# Mutating a minibinder against a lipocalin-like protein

The target is a lipocalin-like domain-containing protein from the Bacteroidota/Chlorobiota group. The binding site lies mainly on its β-strands and neighbouring loops, and the binder is a helical protein of 84 residues. Every structure and outcome described here is computed, not measured.

Target sequence: MRRTLAFSLLSLFFLAGCSKDESNPVNPQPETPSVYAGSWKDSVMSGSGLEYAIITYTGSGTNASLAGPGYLKFRKLGTSSTTIERNLNPMGLVRNDSLILTFSSANDDEWQFKGKINSTTGRVDGELKMRFKSYPFVADTTYKMNMSLKKQ

Starting binder: DAAIEARLELLLRLASQVARIFGGRDNRLNQRFVELFVRLGQGDKGAARQIREILRQLEAAKPVSRAEHDILKRIYDEVERFAQ

A model of the two together, with the target as the first chain:
Amino acid sequence: MRRTLAFSLLSLFFLAGCSKDESNPVNPQPETPSVYAGSWKDSVMSGSGLEYAIITYTGSGTNASLAGPGYLKFRKLGTSSTTIERNLNPMGLVRNDSLILTFSSANDDEWQFKGKINSTTGRVDGELKMRFKSYPFVADTTYKMNMSLKKQ
Amino acid sequence: DAAIEARLELLLRLASQVARIFGGRDNRLNQRFVELFVRLGQGDKGAARQIREILRQLEAAKPVSRAEHDILKRIYDEVERFAQ
């Protein structure tokens, strides 16, 4: 079953059927793209050398609602190693000038980034939090890595 | 203030799980779910009805796996909990 035609019809239906109060807007305002929109990337090795992470995020939208594709990689090193690599659909918003992104997968993995633009460097400085539950050699704990995302 | 941020994090995780199942590369749909889940967390019970209606329409258009169905059941339960 193909979803291409269904998405097109759904979009037209929403435009036609969901306009209950648009005839009476109180304060129409233009939507301003978020400064956090665009493509952002960093990769970091932990101080111990035992954890390595990559985050790539391409977002569109406003401060109220950001979404787009993303790529995440986590590698646990040591006597044995495990690599966890995902293409996900990060989603987020801006609160108190800070970006909050989540990259939750379907089951066990949780990924979250919180950060704020550094006006001096133009990078998004923040913390990536990750939790994984069913991987060999990866503890079920929260891994935290400081990141400085660069706009691509 | 910590409780508000934890609520937003939960709501964003719910939106992201929905996007994983249905949204894929449809950024407008994904942004719509962020907006709806945030409104739900703000006490907007109409958002709960809109989330459930859109999910039912999407399920009708796309068969989901057993694992995805189990995730959706948890999402429906959380939406109901926030709507109370």

At the start, the binder's first helix reaches the target's K114 through E5 and E9, and its L93 and I100 through L12. The second helix meets the target's S60, S65 and M91. Each mutant is built from and compared with the working design, the best one so far.

## A19G and R20L

Should this mutant be considered a downgrade from the starting design? No, it is a predicted upgrade, and it becomes the working design.

In the first helix, A19 rests on the target's M91, which G19 only grazes. R20 lies against the target's A106, while L20 covers both S105 and A106. Leucine may fit this loop better than a long, charged side chain, but neither mutation is tested alone, so neither can take the credit.

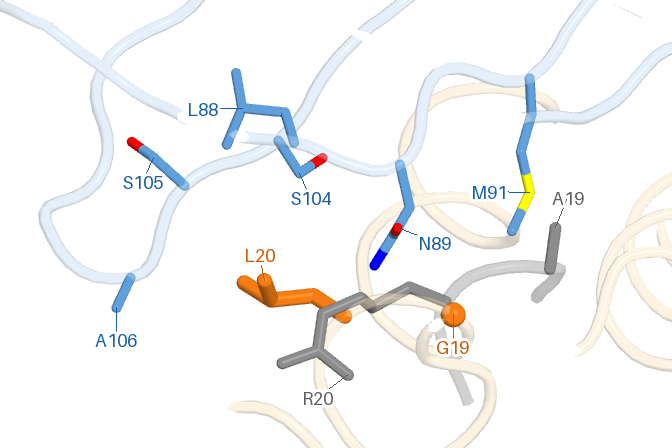
R20L and A19G near the target's M91, S105 and A106, with old side chains gray, new ones orange and target residues blue. Each close-up shows one of several predicted models, with close polar atoms joined by dashes; the text counts only contacts that most of the models share.

## L20P

Does L20P compromise binding? Yes, predicted binding is severely compromised, and L20 stays.

Proline gives up leucine's packing on the target's S105 and A106 and just brushes S104. It also lacks a backbone NH and tends to distort helices, which may explain why new contacts elsewhere, with the target's T102, M91 and L93, do not compensate.

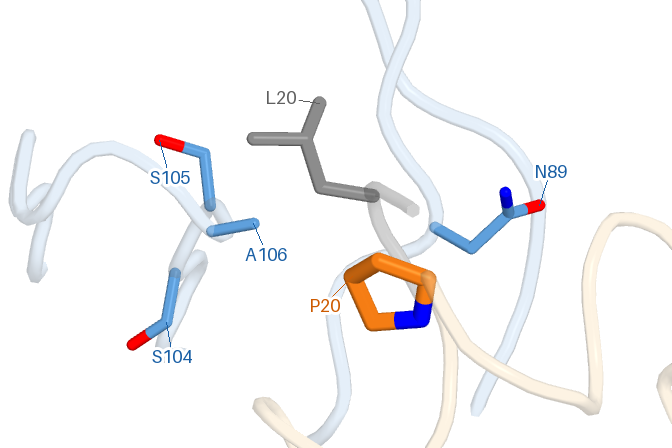
L20P beside the target's S104, S105 and A106.

## R13Y

With R13Y in the binder, would the complex be more or less stable? Much less stable, by prediction, so R13 is kept.

R13, in the first helix, only skims the target's T102 and S104, yet the mutant has no reliable docked position. Such light contacts do not explain the loss, though a rigid ring may be harder to accommodate than flexible arginine.

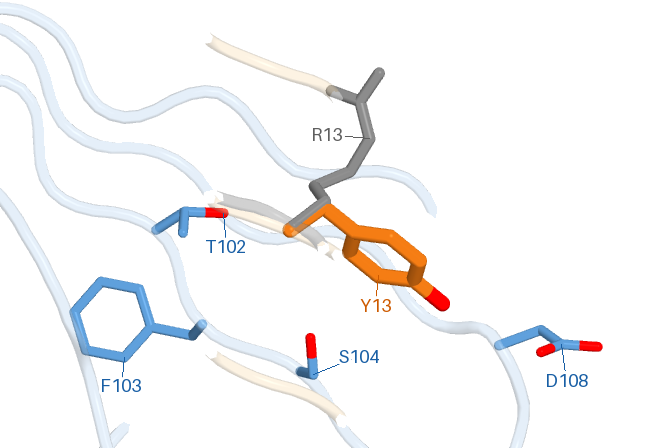
R13Y laid onto the earlier design's pose, near the target's T102 and S104.

## E9Q

Does E9Q enhance binding? No, predicted binding is about the same, and E9 remains.

This first-helix glutamate packs against the target's Q112 and forms a salt bridge with K114. Glutamine keeps the packing but loses the bridge. That charge pair seems dispensable, perhaps because the binder's E5 also pairs with K114.

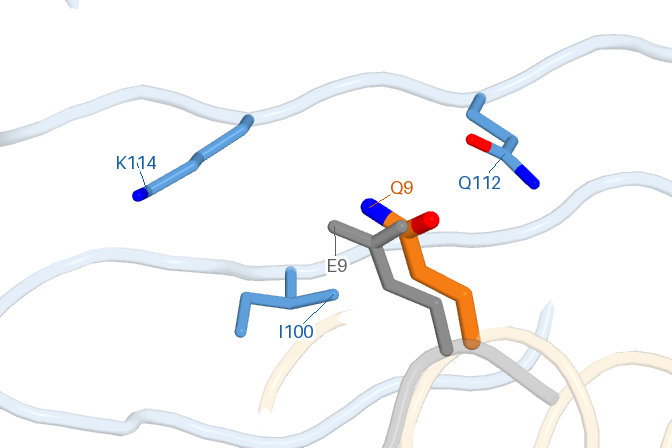
E9Q beside the target's Q112 and K114.

## E5F and L12Y

Do E5F and L12Y make a better, worse or equivalent binder? A far worse one in the prediction, and both are dropped.

In the working design's first helix, E5 pairs with the target's K114, and L12 sits on G92, L93 and I100. The mutant cannot be placed with confidence. Phenylalanine cannot form a salt bridge, and tyrosine may overfill the nonpolar patch, but their effects cannot be separated.

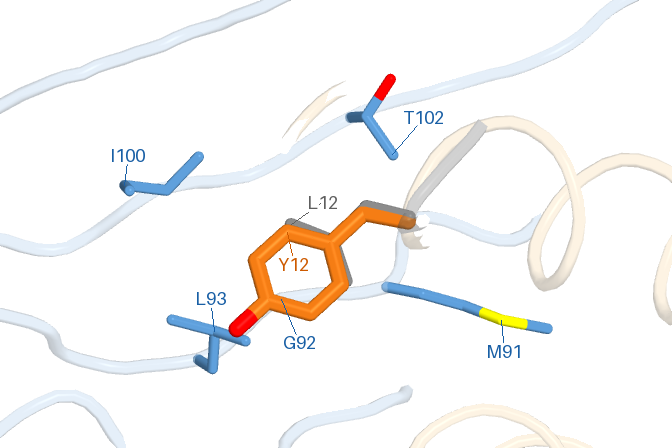
L12Y laid onto the earlier design's pose, near the target's G92, L93 and I100.

## S16E and Q31E

What is the binding outcome of S16E with Q31E? Predicted binding is greatly impaired, and neither is retained.

S16, in the first helix, hydrogen-bonds to the side chain and backbone of the target's S104. Q31, in the second, does the same with S60 and also leans on S65. With both made acidic, no dependable binding mode emerges. Either mutation, or both, could be responsible.

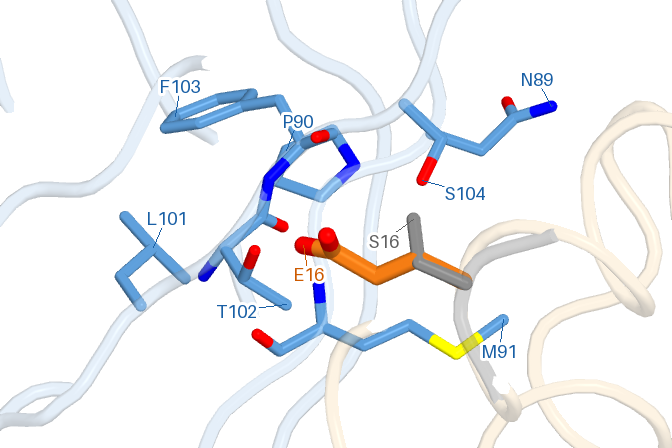
S16E laid onto the earlier design's pose, near the target's T102, F103 and S104.

## Q31E

Is Q31E alone a downgrade from the working design? Yes, a large predicted downgrade, so Q31 stays.

E31 still hydrogen-bonds to the side chain of the target's S60 but loses the bond to its backbone. The binder shifts, and E31 bonds to the backbone of G61 and, through its own backbone, to S65. Glutamine's amide can both donate and accept hydrogen bonds, whereas charged glutamate only accepts, so the original arrangement probably needs a donor.

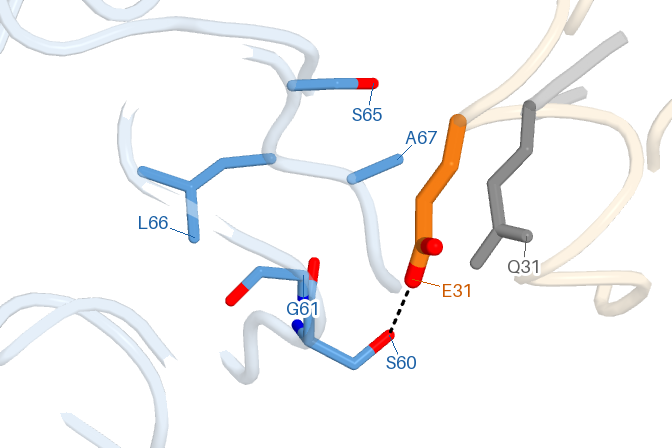
Q31E among the target's S60, G61 and S65.

## S16D

Does S16D compromise binding? Yes, heavily according to the prediction, and S16 is kept.

Serine's close fit and hydrogen bonds with the target's S104 give way to a complex whose arrangement is uncertain. Aspartate is larger, charged and without a hydroxyl donor. A snug, polar spot that rejects acids would also fit the earlier result with S16E, although that mutant carries Q31E too.

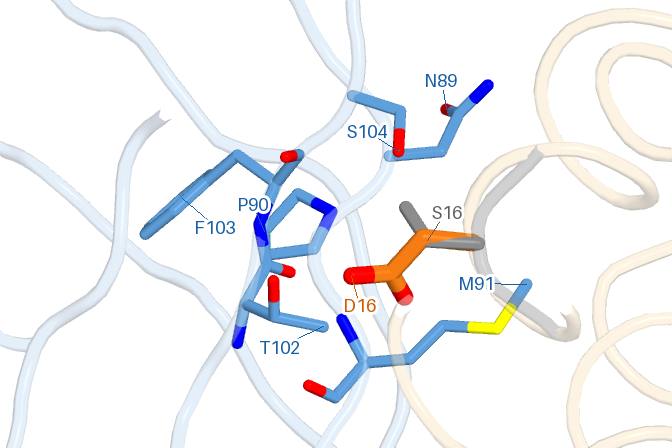
S16D laid onto the earlier design's pose, near the target's F103 and S104.

## V34R

Would V34R make the complex more or less stable? Far less stable, as modelled, and it is discarded.

V34, in the second helix, nestles against the target's S65 and M91. With arginine there, the binder finds no convincing placement. A long, charged side chain probably cannot fit where compact, nonpolar valine does.

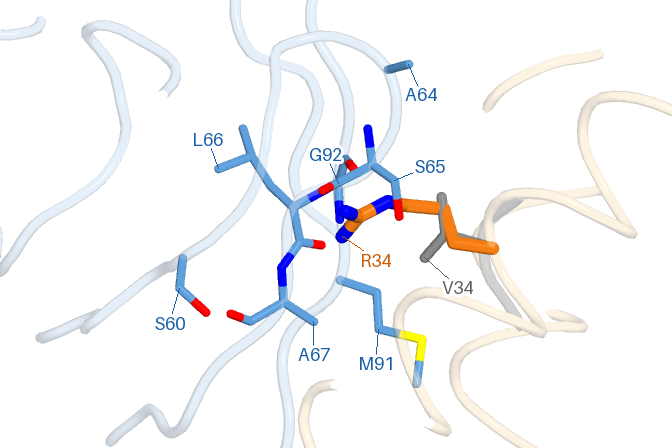
V34R laid onto the earlier design's pose, near the target's S65 and M91.

## Q42W

Does Q42W enhance binding? No, it reduces predicted binding, and Q42 stays for this working design.

Neither glutamine nor tryptophan at this second-helix position makes lasting contact with the target. The binder's V38 gains packing on the target's L93, so the contacts leave the decline unexplained.

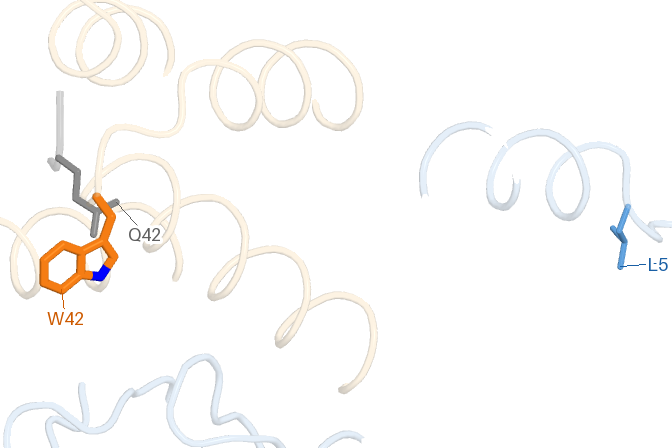
Q42W with the target's L5.

## L20R and V34A

Is the mutant with L20R and V34A better, worse or equivalent? It is predicted to be a far worse binder, and both mutations are dropped.

R20 keeps the contacts with the target's S105 and A106 and adds packing and a hydrogen bond at S104. A34 still touches the target's M91 but no longer S65. The binder moves: its L12 gains M91, while its L8 loses R95 and its Q31 loses packing on S65. Shrinking valine may loosen the second helix, but the return to arginine could also contribute.

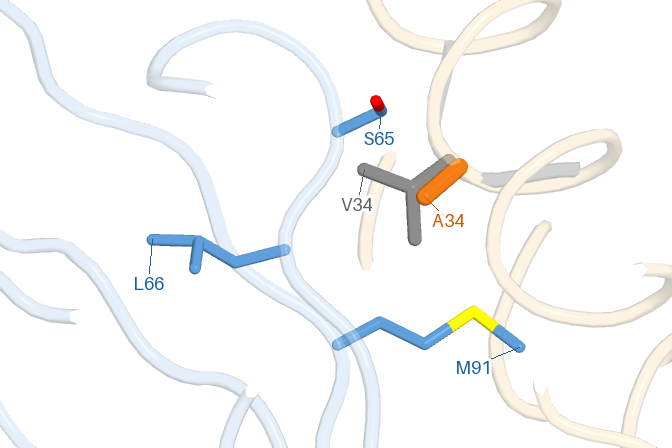
V34A with the old binder laid onto the new pose, near the target's S65 and M91.

## Q42L

How does binding fare with Q42L? Predicted binding improves, and this mutant becomes the working design.

Glutamine makes no persistent contact, and leucine only grazes the target's R95. Elsewhere, the binder's E5, E9 and L12 gain packing on the target's I100, K114 and M91, respectively. The benefit may be indirect, with helix-friendly leucine helping the binder settle. Given the tryptophan result, hydrophobicity alone is an unlikely explanation.

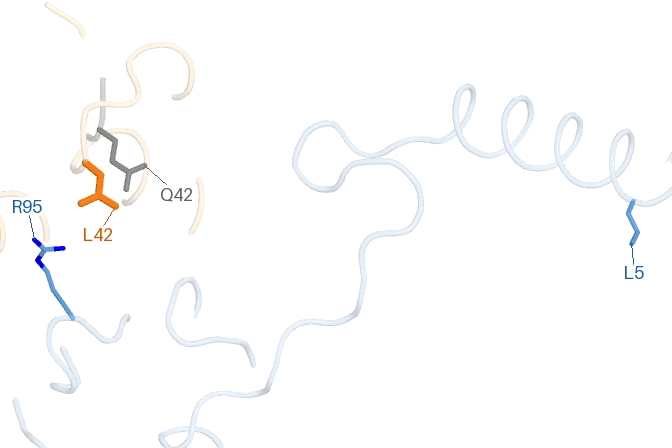
Q42L with the target's L5 and R95.

## N27H

Should N27H be considered a downgrade? No, it is a predicted upgrade, and it joins the working design.

N27, early in the second helix, only brushes the target's S60, A67, G68 and P69. H27 packs against A67, G68, P69 and N89, its flat ring probably filling space that asparagine leaves open. The binder shifts, and its Q17 gains a backbone hydrogen bond to the target's S104, while its E5 loses contact with I100.

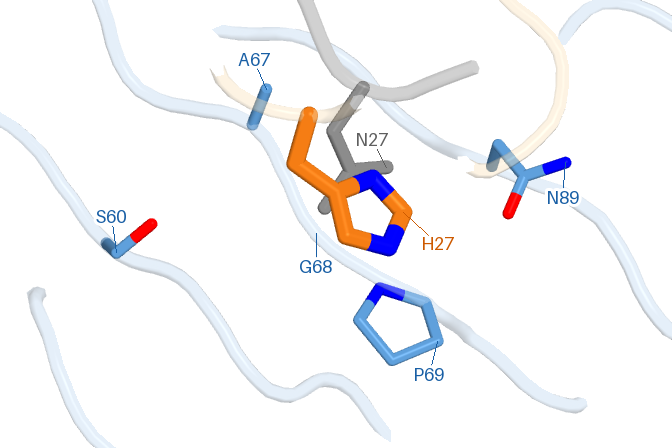
N27H beside the target's A67, G68, P69 and N89.

## Q57R

Does Q57R compromise binding? No, predicted binding is essentially intact, but with no clear gain Q57 remains.

Neither side chain at this third-helix position stays in touch with the target, which probably explains the tolerance. The binder's E5 regains the target's I100 and its Q17 loses the bond to S104, with little net effect.

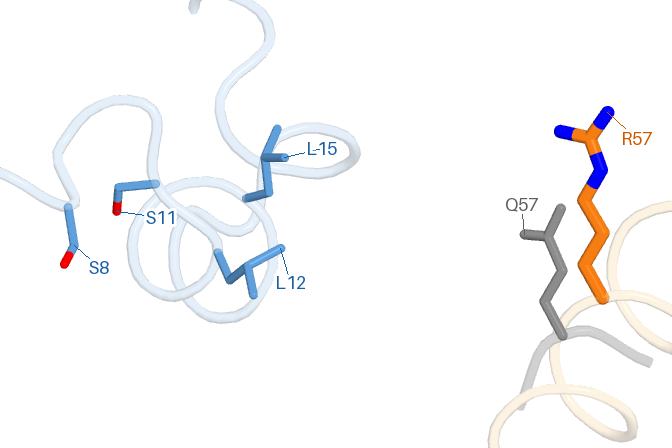
Q57R with the target's S8, S11, L12 and L15.

## L29F

Would the complex be more or less stable with L29F? It is computed to be much less stable, so L29 is kept.

L29, in the second helix, has no regular target partner. F29 packs on F7 and L10 near the target's N-terminus, but the binder shifts. Its Q17 loses the bond to the target's S104, and its F33 loses M91. The new contact seems to come at the expense of the main interface.

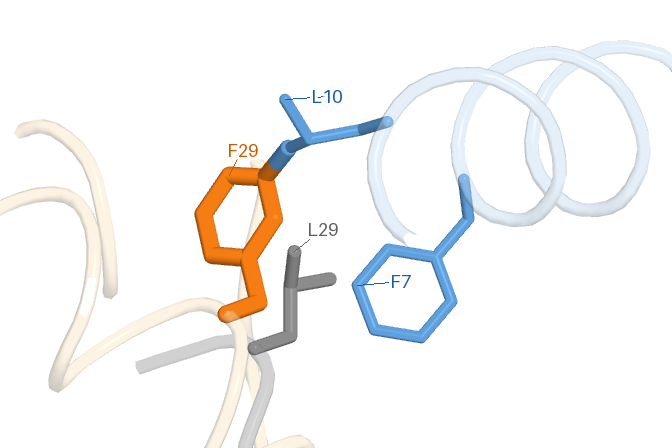
L29F beside the target's F7 and L10.

## Q50S

Does Q50S enhance binding? No, predicted binding is essentially unaltered, and Q50 stays.

Neither glutamine nor serine at this third-helix position engages the target consistently, so exchanging one polar side chain for another probably matters little.

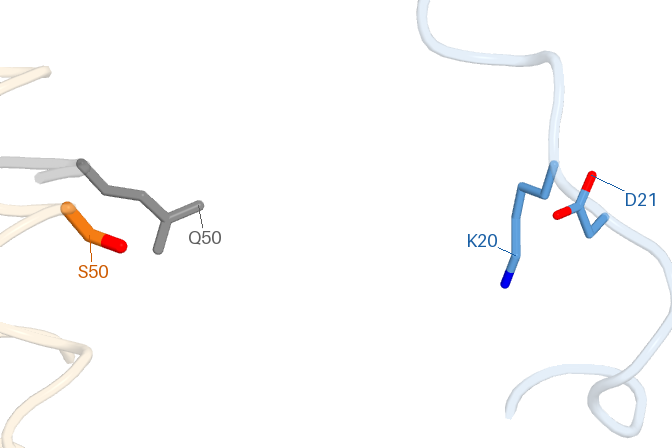
Q50S with the target's K20 and D21.

## The resulting design

The best design carries A19G, R20L, N27H and Q42L. It is predicted to bind far better than the starting design, with a confidently modelled interface.

Final binder: DAAIEARLELLLRLASQVGLIFGGRDHRLNQRFVELFVRLGLGDKGAARQIREILRQLEAAKPVSRAEHDILKRIYDEVERFAQ

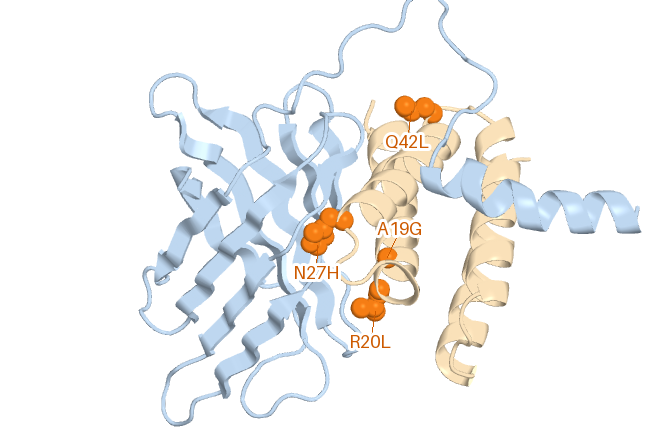
The whole final complex, with the target pale blue, the binder pale orange and side chains that differ from the start as orange spheres.

## What this target wants from a binder

The predictions favor a nonpolar centre, with the binder's L12, F33 and V34 around the target's M91 and L12 extending to L93 and I100. Beside it, they favor neutral side chains that can donate hydrogen bonds: the binder's S16 for the target's S104, and Q31 for S60.

Toward the edges, the favored choices are leucine at binder position 20 (tested alongside G19) against the target's S104 to A106, histidine at 27 against A67 to P69 and N89, and leucine at 42. The binder's E5 and E9 pair with the target's K114, though the charge at 9 appears optional. Positions 50 and 57 tolerate the polar swaps tried.

The predictions argue against acids at binder positions 16 and 31, proline at 20, arginine at 34, and the large aromatics tried at 13, 29 and 42. They also disfavor E5F with L12Y, and L20R with V34A, as pairs. Added contacts appear worthwhile only when the central packing and the hydrogen bonds to the target's S60 and S104 survive.